The target is the protein component of ribonuclease P from Hyphomicrobiales.

Target sequence: MREPRATTVGRLTKRSDFVAAASGRRFHTERMTVQGLLRDDRNTSRLPEDGLRIGLTVTKRVGHATERNRIKRRLRSACGMVGLDYADIRADIVVIGRRDILAADYDVLIDDLRRALRVVTKPKTARPEGRPTPSSPPNGERRGHSHAQ

Starting minibinder: NDDGGDPTDFSVREMLMIQLRPYFRHRRELAASSDRDERAELIIKLRGLAEMIRILTVELPEEIADEAAQ

A model of the two together, with the target as the first chain:
Amino acid sequence: MREPRATTVGRLTKRSDFVAAASGRRFHTERMTVQGLLRDDRNTSRLPEDGLRIGLTVTKRVGHATERNRIKRRLRSACGMVGLDYADIRADIVVIGRRDILAADYDVLIDDLRRALRVVTKPKTARPEGRPTPSSPPNGERRGHSHAQ
Amino acid sequence: NDDGGDPTDFSVREMLMIQLRPYFRHRRELAASSDRDERAELIIKLRGLAEMIRILTVELPEEIADEAAQ
Repeated sequence: MREPRATTVGRLTKRSDFVAAASGRRFHTERMTVQGLLRDDRNTSRLPEDGLRIGLTVTKRVGHATERNRIKRRLRSACGMVGLDYADIRADIVVIGRRDILAADYDVLIDDLRRALRVVTKPKTARPEGRPTPSSPPNGERRGHSHAQ
Repeated sequence: NDDGGDPTDFSVREMLMIQLRPYFRHRRELAASSDRDERAELIIKLRGLAEMIRILTVELPEEIADEAAQ
């Protein structure tokens, strides 16, 4: 058995990346909101960590710095575990933690993230381009309608 | 450790603004769109944004609610 090629999950550290992810899809639980914005293949600079990137945030109202850091530490651990299953997916993920994380069982955080990542990393399902259409204009395009050609 | 330098710690007001900007943009895009697939995606995104905005306004009810009601 070989190690997977993407064995790490990248981090989002720039505020602009957090802002951009707000334009993606979301999944909400009582403990967190997860936003995901798919990146396409345009960025071909091929850095090793071009797969999944995760940023963690906790609003300042949630608590003092110690409490916010504890929330982020728990989220970072859970994201490190769950994110490995998605490490090859080119997506920017923002996890917005809420105070309920302080009292949550770790398994609940894992379940939240598994469900969320499954939702926010799915391709757009309304993309039927893979469905074959008659490729060329059908010969009927020249049907000789009363319109002059 | 270093609390004040973490760029990922937003105030609730900042986080609300981050959600409101795409919320109103997507509403305008939806109003202008006639493409069924585009409209469906916008509705999904708007539903998620609306729920986040609701969550944030509950967390700071008086201060944020007054500003949001403008």

Every structure and every effect on binding described here is a computer prediction, not a measurement.

What does p.Thr8Ser do to the starting design, our first baseline? Thr8, in the binder's opening loop, rests against target Phe18, and its backbone hydrogen-bonds to Thr57. The variant ranks lower. Ser8 keeps no lasting contact and the binder shifts, suggesting that threonine's extra methyl group helps seat the loop.

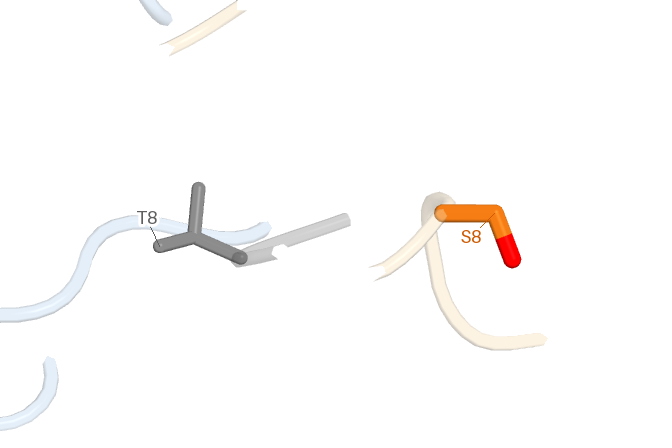
The p.Thr8Ser site, with no target residue near enough to draw; close-ups show old side chains in gray, new ones in orange and target residues in blue. Only one of the repeated predictions is pictured each time, with dashes for its possible hydrogen bonds; the text goes by what most predictions agree on, which may be fewer bonds.

How does p.Asn1Met/p.Val12Arg/p.Glu51Arg fare? Binder Asn1 is free of the target, Val12 in the first helix lies against target Arg61, and Glu51 in the second helix meets His28. Predicted affinity decreases sharply. The binder moves, Met1 stays free, Arg51 only grazes His28, and Arg12 sits close to the like-charged Arg61. Repulsion is a plausible cause, though no replacement is tested alone.

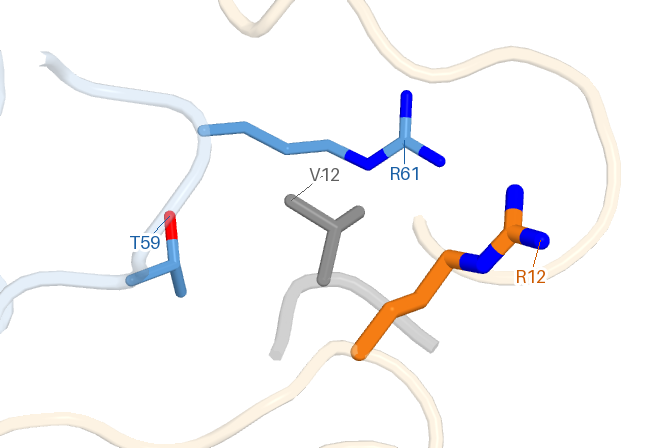
The p.Val12Arg replacement with target Thr59 and Arg61.

What about p.Gln19Met? Gln19, in the binder's first helix, hydrogen-bonds to target Arg26 and Gln35. This design ranks far lower. No reliable binding arrangement emerges, so its contacts cannot be read. Methionine is similar in length but lacks the amide, which suggests that this site needs a hydrogen-bonding side chain.

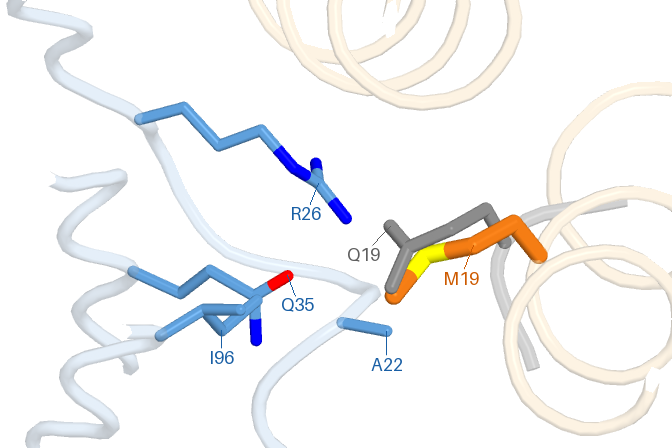
The p.Gln19Met variant laid onto the earlier pose, with target Ala22, Arg26, Gln35 and Ile96.

Does p.Pro61Leu matter? Pro61 sits in the binder's second helix and makes no persistent contact with the target. The variant is predicted to bind more tightly and becomes the baseline. Leu61 makes no such contact either, but the first helix adjusts: binder Ile18 gains target Phe18 and Pro22 gains Val19, while Glu14 loses its salt bridge to Arg15. Proline disrupts helical hydrogen bonding, so the benefit may come indirectly from a more regular helix.

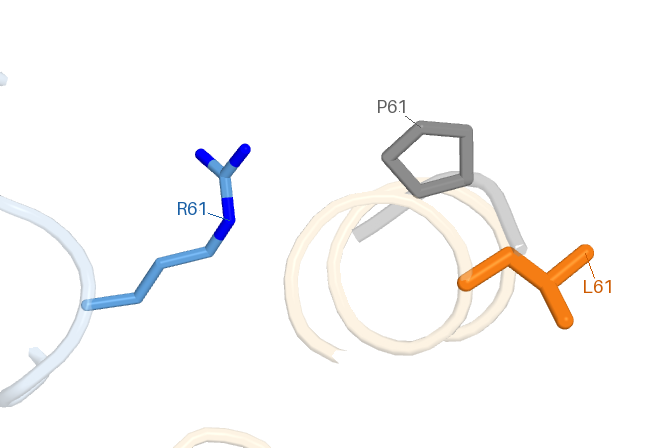
The p.Pro61Leu replacement with target Arg61.

What follows from p.Lys45Ile? Lys45, in the binder's second helix, leans on target Ser23. The ranking is essentially unchanged, and the baseline stays. Ile45 touches the same serine, so the positive charge appears dispensable in this setting.

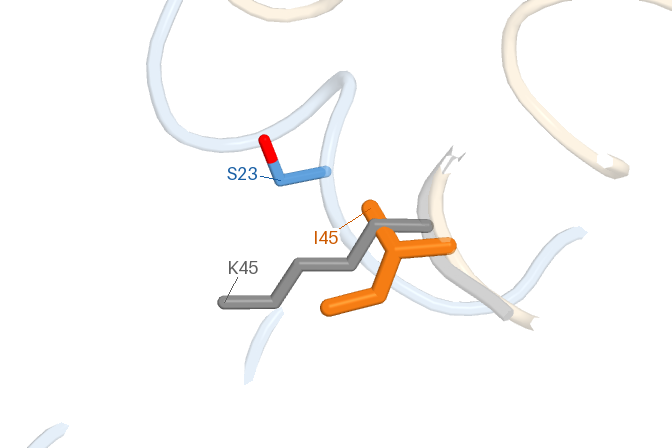
The p.Lys45Ile replacement with target Ser23.

And p.Glu41Phe, one turn earlier in that helix? Binder Glu41 forms a salt bridge with target Lys124. Predicted affinity decreases. Phe41 finds no stable partner, so the design probably gives up a useful charge pair and gets nothing from the ring.

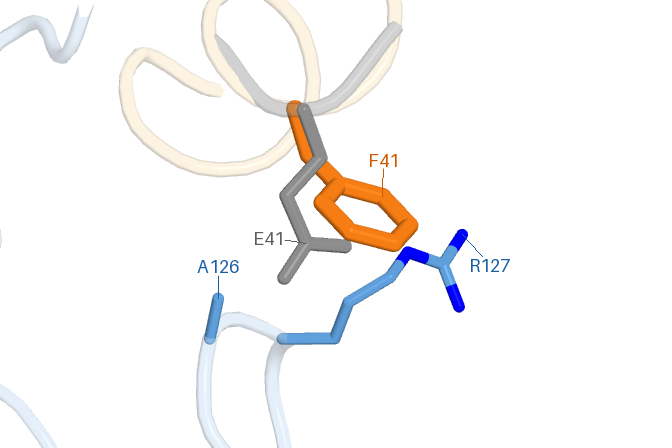
The p.Glu41Phe replacement with target Ala126 and Arg127, the old binder laid onto the new pose.

How does the opening loop respond to p.Asp6Asn? Binder Asp6 pairs with the positive charge of target Lys72. The variant ranks about level with the baseline and is not kept. Asn6 only brushes Arg11, Lys72 and Arg76. The lost salt bridge may be worth little, or a new one between binder Glu51 and target Arg26 may offset it.

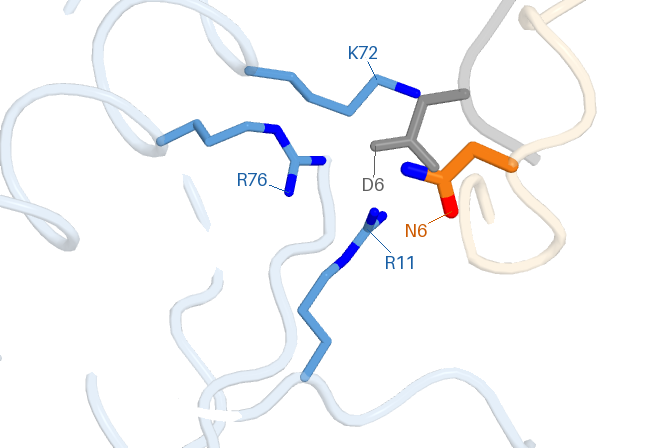
The p.Asp6Asn replacement with target Arg11, Lys72 and Arg76.

What happens with p.Lys45Tyr/p.Leu49Tyr/p.Glu63Asp? Along the binder's second helix, Lys45 touches target Ser23, Leu49 touches Ala22, and Glu63 just reaches Arg61. The combination is predicted to bind more weakly. Yet Tyr45 lies against Gly24 and Arg25, Tyr49 meets Arg26 and hydrogen-bonds to the Ala22 backbone, and Asp63 makes a salt bridge with Arg61. The bulky rings may displace the first helix, where binder Ile18 and Pro22 lose contacts, but the individual effects cannot be separated.

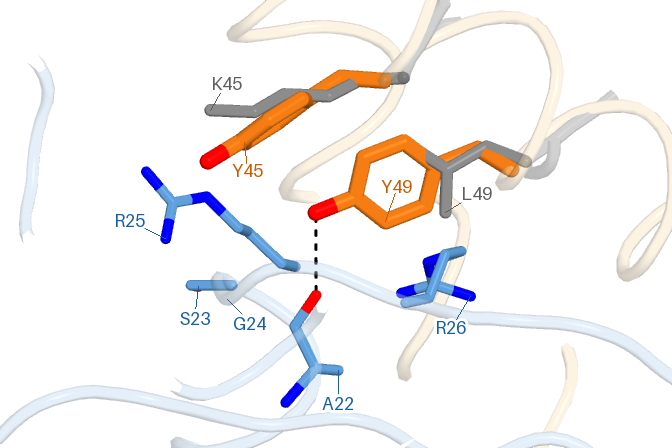
The p.Leu49Tyr and p.Lys45Tyr replacements with target Ala22 through Arg26, the old binder laid onto the new pose.

Where does p.Asp2Arg/p.Met17Tyr/p.Glu63Val land? Binder Asp2 has no regular partner, while Met17 and Glu63, one in each helix, skim target Arg15 and Arg61 respectively. Predicted affinity holds steady, and so does the baseline. Arg2 remains free, Tyr17 still skims Arg15, and Val63 settles against Arg61. These positions seem peripheral.

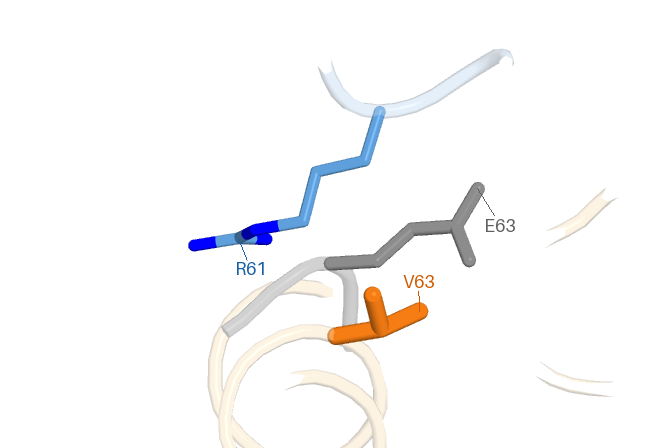
The p.Glu63Val replacement with target Arg61.

What does p.Thr8Tyr bring to the loop? In the baseline, binder Thr8 touches target Thr13 and Phe18 and hydrogen-bonds with Leu56 and Thr57. The ranking hardly moves, and threonine stays. Tyr8 spreads across Lys14, Arg15 and Phe18 and keeps the backbone bond to Thr57, while some first-helix contacts disappear. Unlike serine, both threonine and tyrosine reach Phe18, which may be what this arrangement of the loop needs.

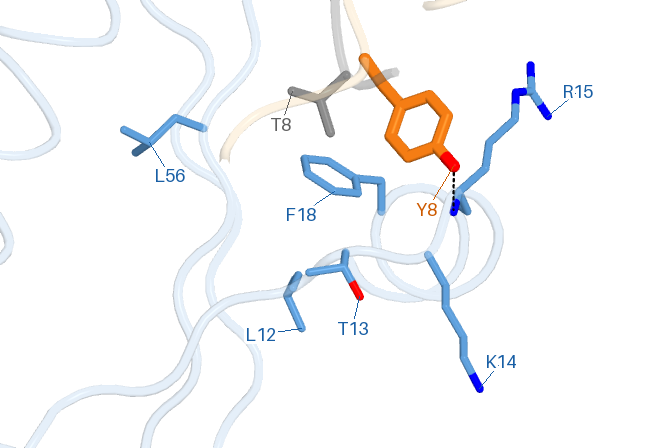
The p.Thr8Tyr replacement with target Thr13, Lys14, Arg15, Phe18 and Leu56.

How about p.Phe10Trp/p.Glu14Ser/p.Ile55Met? Phe10, in the binder's loop, nestles against target Phe18 and Thr57 and pairs its backbone with that of Lys60. Glu14 and Ile55, in the helices, lightly touch Arg15 and His28 respectively. This round ranks lower. Trp10 contacts Arg15 and Phe18 but loses Thr57 and the backbone pairing, Ser14 stays marginal, and Met55 rests on His28. The larger ring may pry the loop away, although the other replacements could contribute.

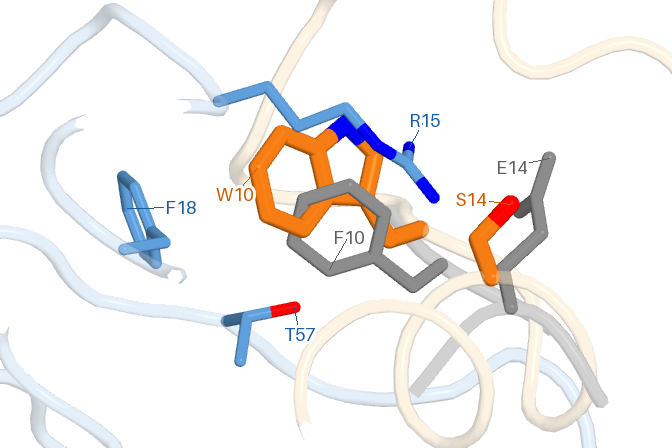
The p.Phe10Trp and p.Glu14Ser replacements with target Arg15, Phe18 and Thr57.

What comes of p.Phe10Leu/p.Ile18Val/p.Glu51Ser? Binder Phe10 again starts against target Phe18 and Thr57, Ile18 in the first helix touches Arg15, Phe18 and Val19, and Glu51 hydrogen-bonds to His28. The design is predicted to bind much more weakly. Leu10 keeps only the backbone bond to Lys60, Val18 loses Arg15, and Ser51 scarcely reaches His28. Shrinking all three side chains together may thin the interface too much, but none can be singled out.

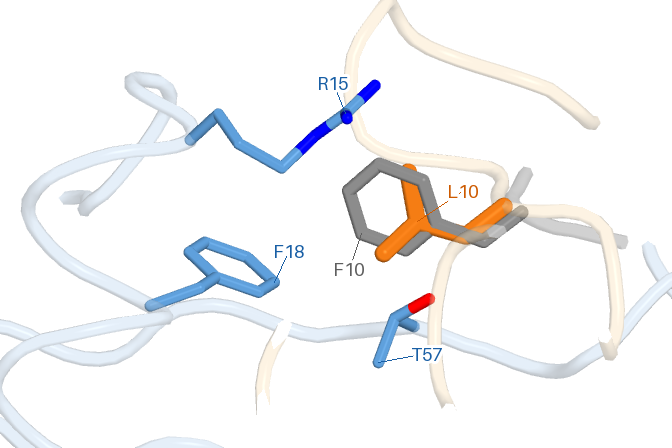
The p.Phe10Leu replacement with target Arg15, Phe18 and Thr57.

What does p.Glu51His do on its own? It replaces the binder glutamate that hydrogen-bonds to target His28. There is no appreciable change in predicted affinity, and Glu51 is retained. His51 lies against His28, so close contact apparently can stand in for the hydrogen bond.

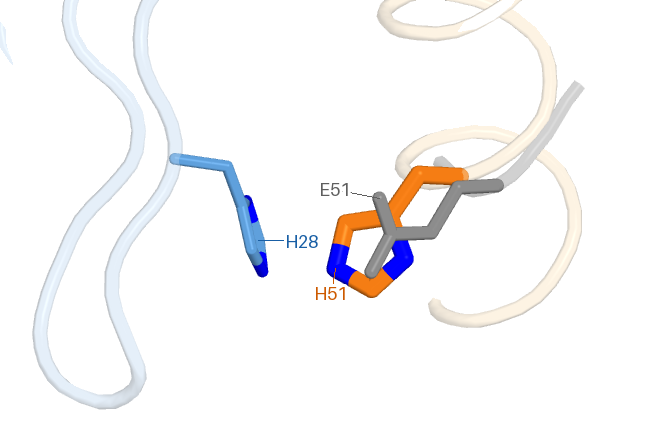
The p.Glu51His replacement with target His28, the old binder laid onto the new pose.

And next door, p.Met52Leu? Met52, in the binder's second helix, touches Thr33 on a target strand. The variant ranks higher and takes over as the baseline. Leu52 contacts Arg26, Thr33 and Ile96, while binder Met15 regains Ile96 and Gln19 regains its hydrogen bond to Arg26. The branched, less flexible leucine probably fits this patch of the target's sheet more snugly.

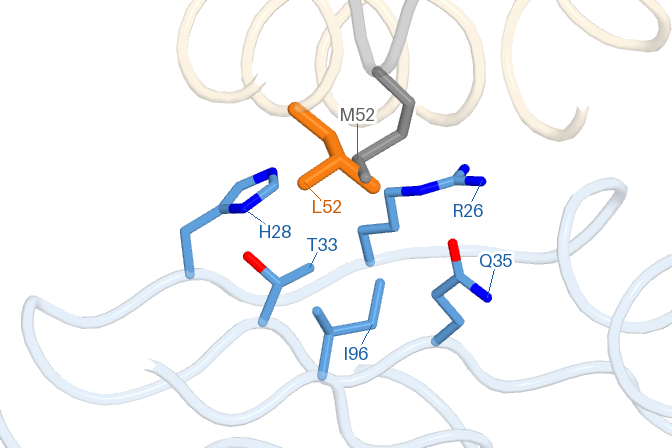
The p.Met52Leu replacement with target Arg26, His28, Thr33, Gln35 and Ile96.

What is the effect of p.Phe10Met/p.Gln19His/p.Gly48Ser? Binder Phe10 now touches target Arg15 and Phe18 and bonds to the Lys60 backbone, Gln19 hydrogen-bonds to Arg26, and Gly48 in the second helix bonds through its backbone to His28. Predicted affinity increases, and all three replacements enter the baseline.

Met10 gives up the ring's contacts but pairs its backbone with both Val58 and Lys60. The loop rearranges, with binder Pro7 taking over Phe18 and Thr8 also bonding to Val58. His19 touches Ala22 and hydrogen-bonds to Gln35, while Ser48 keeps the His28 bond and adds one to Arg26. Better backbone pairing and a fuller polar network are both plausible reasons, and the credit belongs to the set.

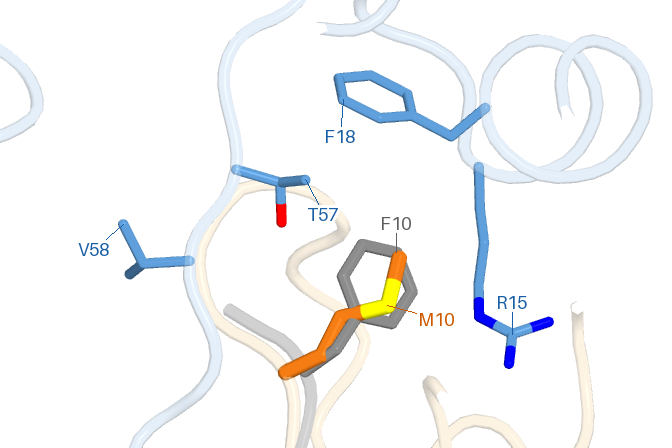
The p.Phe10Met replacement with target Arg15, Phe18, Thr57 and Val58.

How does p.Met15Val compare? Met15 extends from the binder's first helix to target Thr57, Thr59 and Ile96. It ranks lower with valine in its place. Val15 reaches only Thr59, and binder Asp9 loses its salt bridges to Lys60 and Lys72. Valine is probably too short to fill the site, and it is also less suited to a helix.

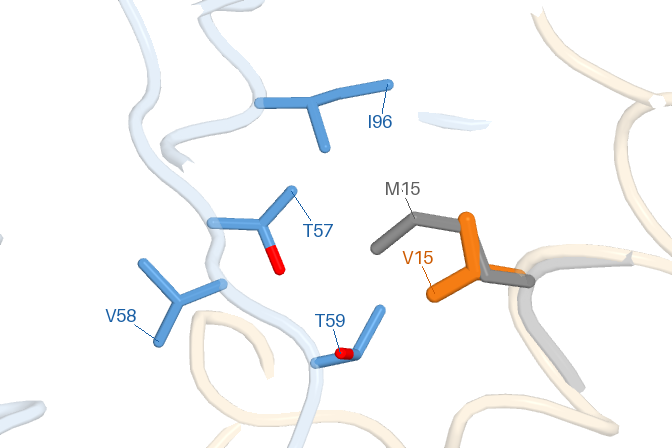
The p.Met15Val replacement with target Thr57, Val58, Thr59 and Ile96.

Does p.Asp2Glu make a difference? Asp2, near the tip of the binder's loop, has only a glancing contact with target Arg15. The two designs rank about equally, and the baseline stands. Glu2 holds the same charge and engages nothing consistently, as might be expected of a loose chain end.

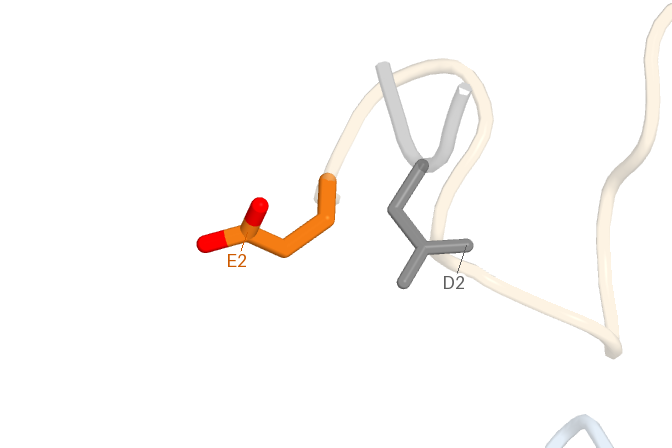
The p.Asp2Glu site, the old binder laid onto the new pose, with no target residue near enough to draw.

What about p.Ser11Lys/p.Lys45Pro/p.Glu63Tyr? Binder Ser11 in the loop and Glu63 in the second helix sit at the edge of target Lys60 and Arg61 respectively, while Lys45 now hydrogen-bonds to the Ser23 backbone and touches Gly24. The variant is predicted to bind more weakly. Lys11 meets Lys60, Tyr63 meets Arg61, Pro45 merely grazes Arg26, and binder Glu41 loses its salt bridge to Arg25. Since isoleucine was tolerated at position 45, helix distortion by proline is one suspect, and the neighboring lysines' like charges are another.

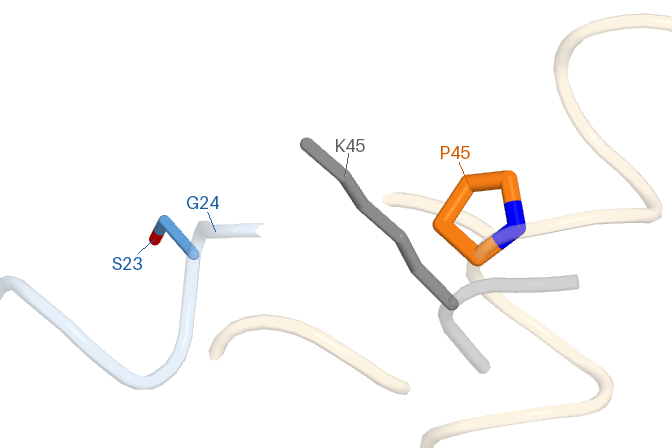
The p.Lys45Pro replacement with target Ser23 and Gly24.

The best design overall carries p.Phe10Met/p.Gln19His/p.Gly48Ser/p.Met52Leu/p.Pro61Leu. It ranks far higher than the start, and its interface is predicted with confidence.

Final sequence: NDDGGDPTDMSVREMLMIHLRPYFRHRRELAASSDRDERAELIIKLRSLAELIRILTVELLEEIADEAAQ

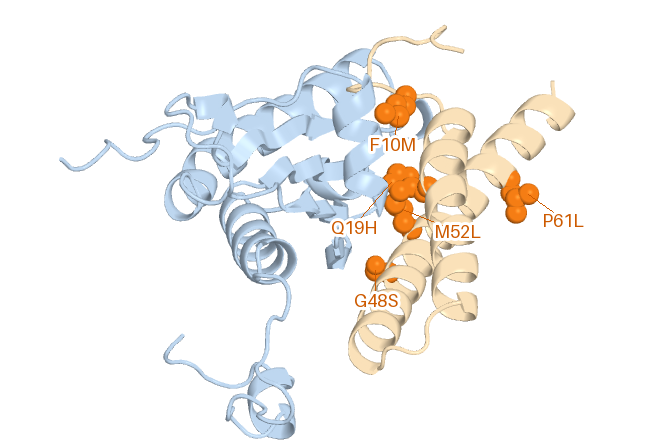
The whole final complex, with the target in pale blue, the binder in pale orange and the side chains that differ from the start as orange spheres.

So what does this target want from a binder? The predictions favor a loop at binder positions 7 to 10 whose backbone bonds to target Thr57, Val58 and Lys60, with something covering Phe18, finally Pro7. They favor nonpolar side chains over the target's sheet: a long methionine at 15 for Thr57, Thr59 and Ile96, and leucine at 52 for Thr33 and Ile96. Beside these, they favor hydrogen-bonding side chains facing Gln35 and Arg26, supplied by His19 and Ser48, which arrived together with Met10.

Around the rim, acidic residues complement the target's positive charges in the modelled complex. Binder Asp9 meets Lys60, Arg68 and Lys72, Glu14 meets Arg15, Glu41 meets Arg25, and Glu62 and Asp66 meet Arg61. Not every charge is needed, as position 6 shows.

The predictions argue against serine at 8, valine at 15, methionine at 19, phenylalanine at 41 and proline at 61. More tentatively, because the evidence comes from combined replacements, they discourage positive charges at 11 and 12, tryptophan at 10, proline at 45 and paired tyrosines at 45 and 49.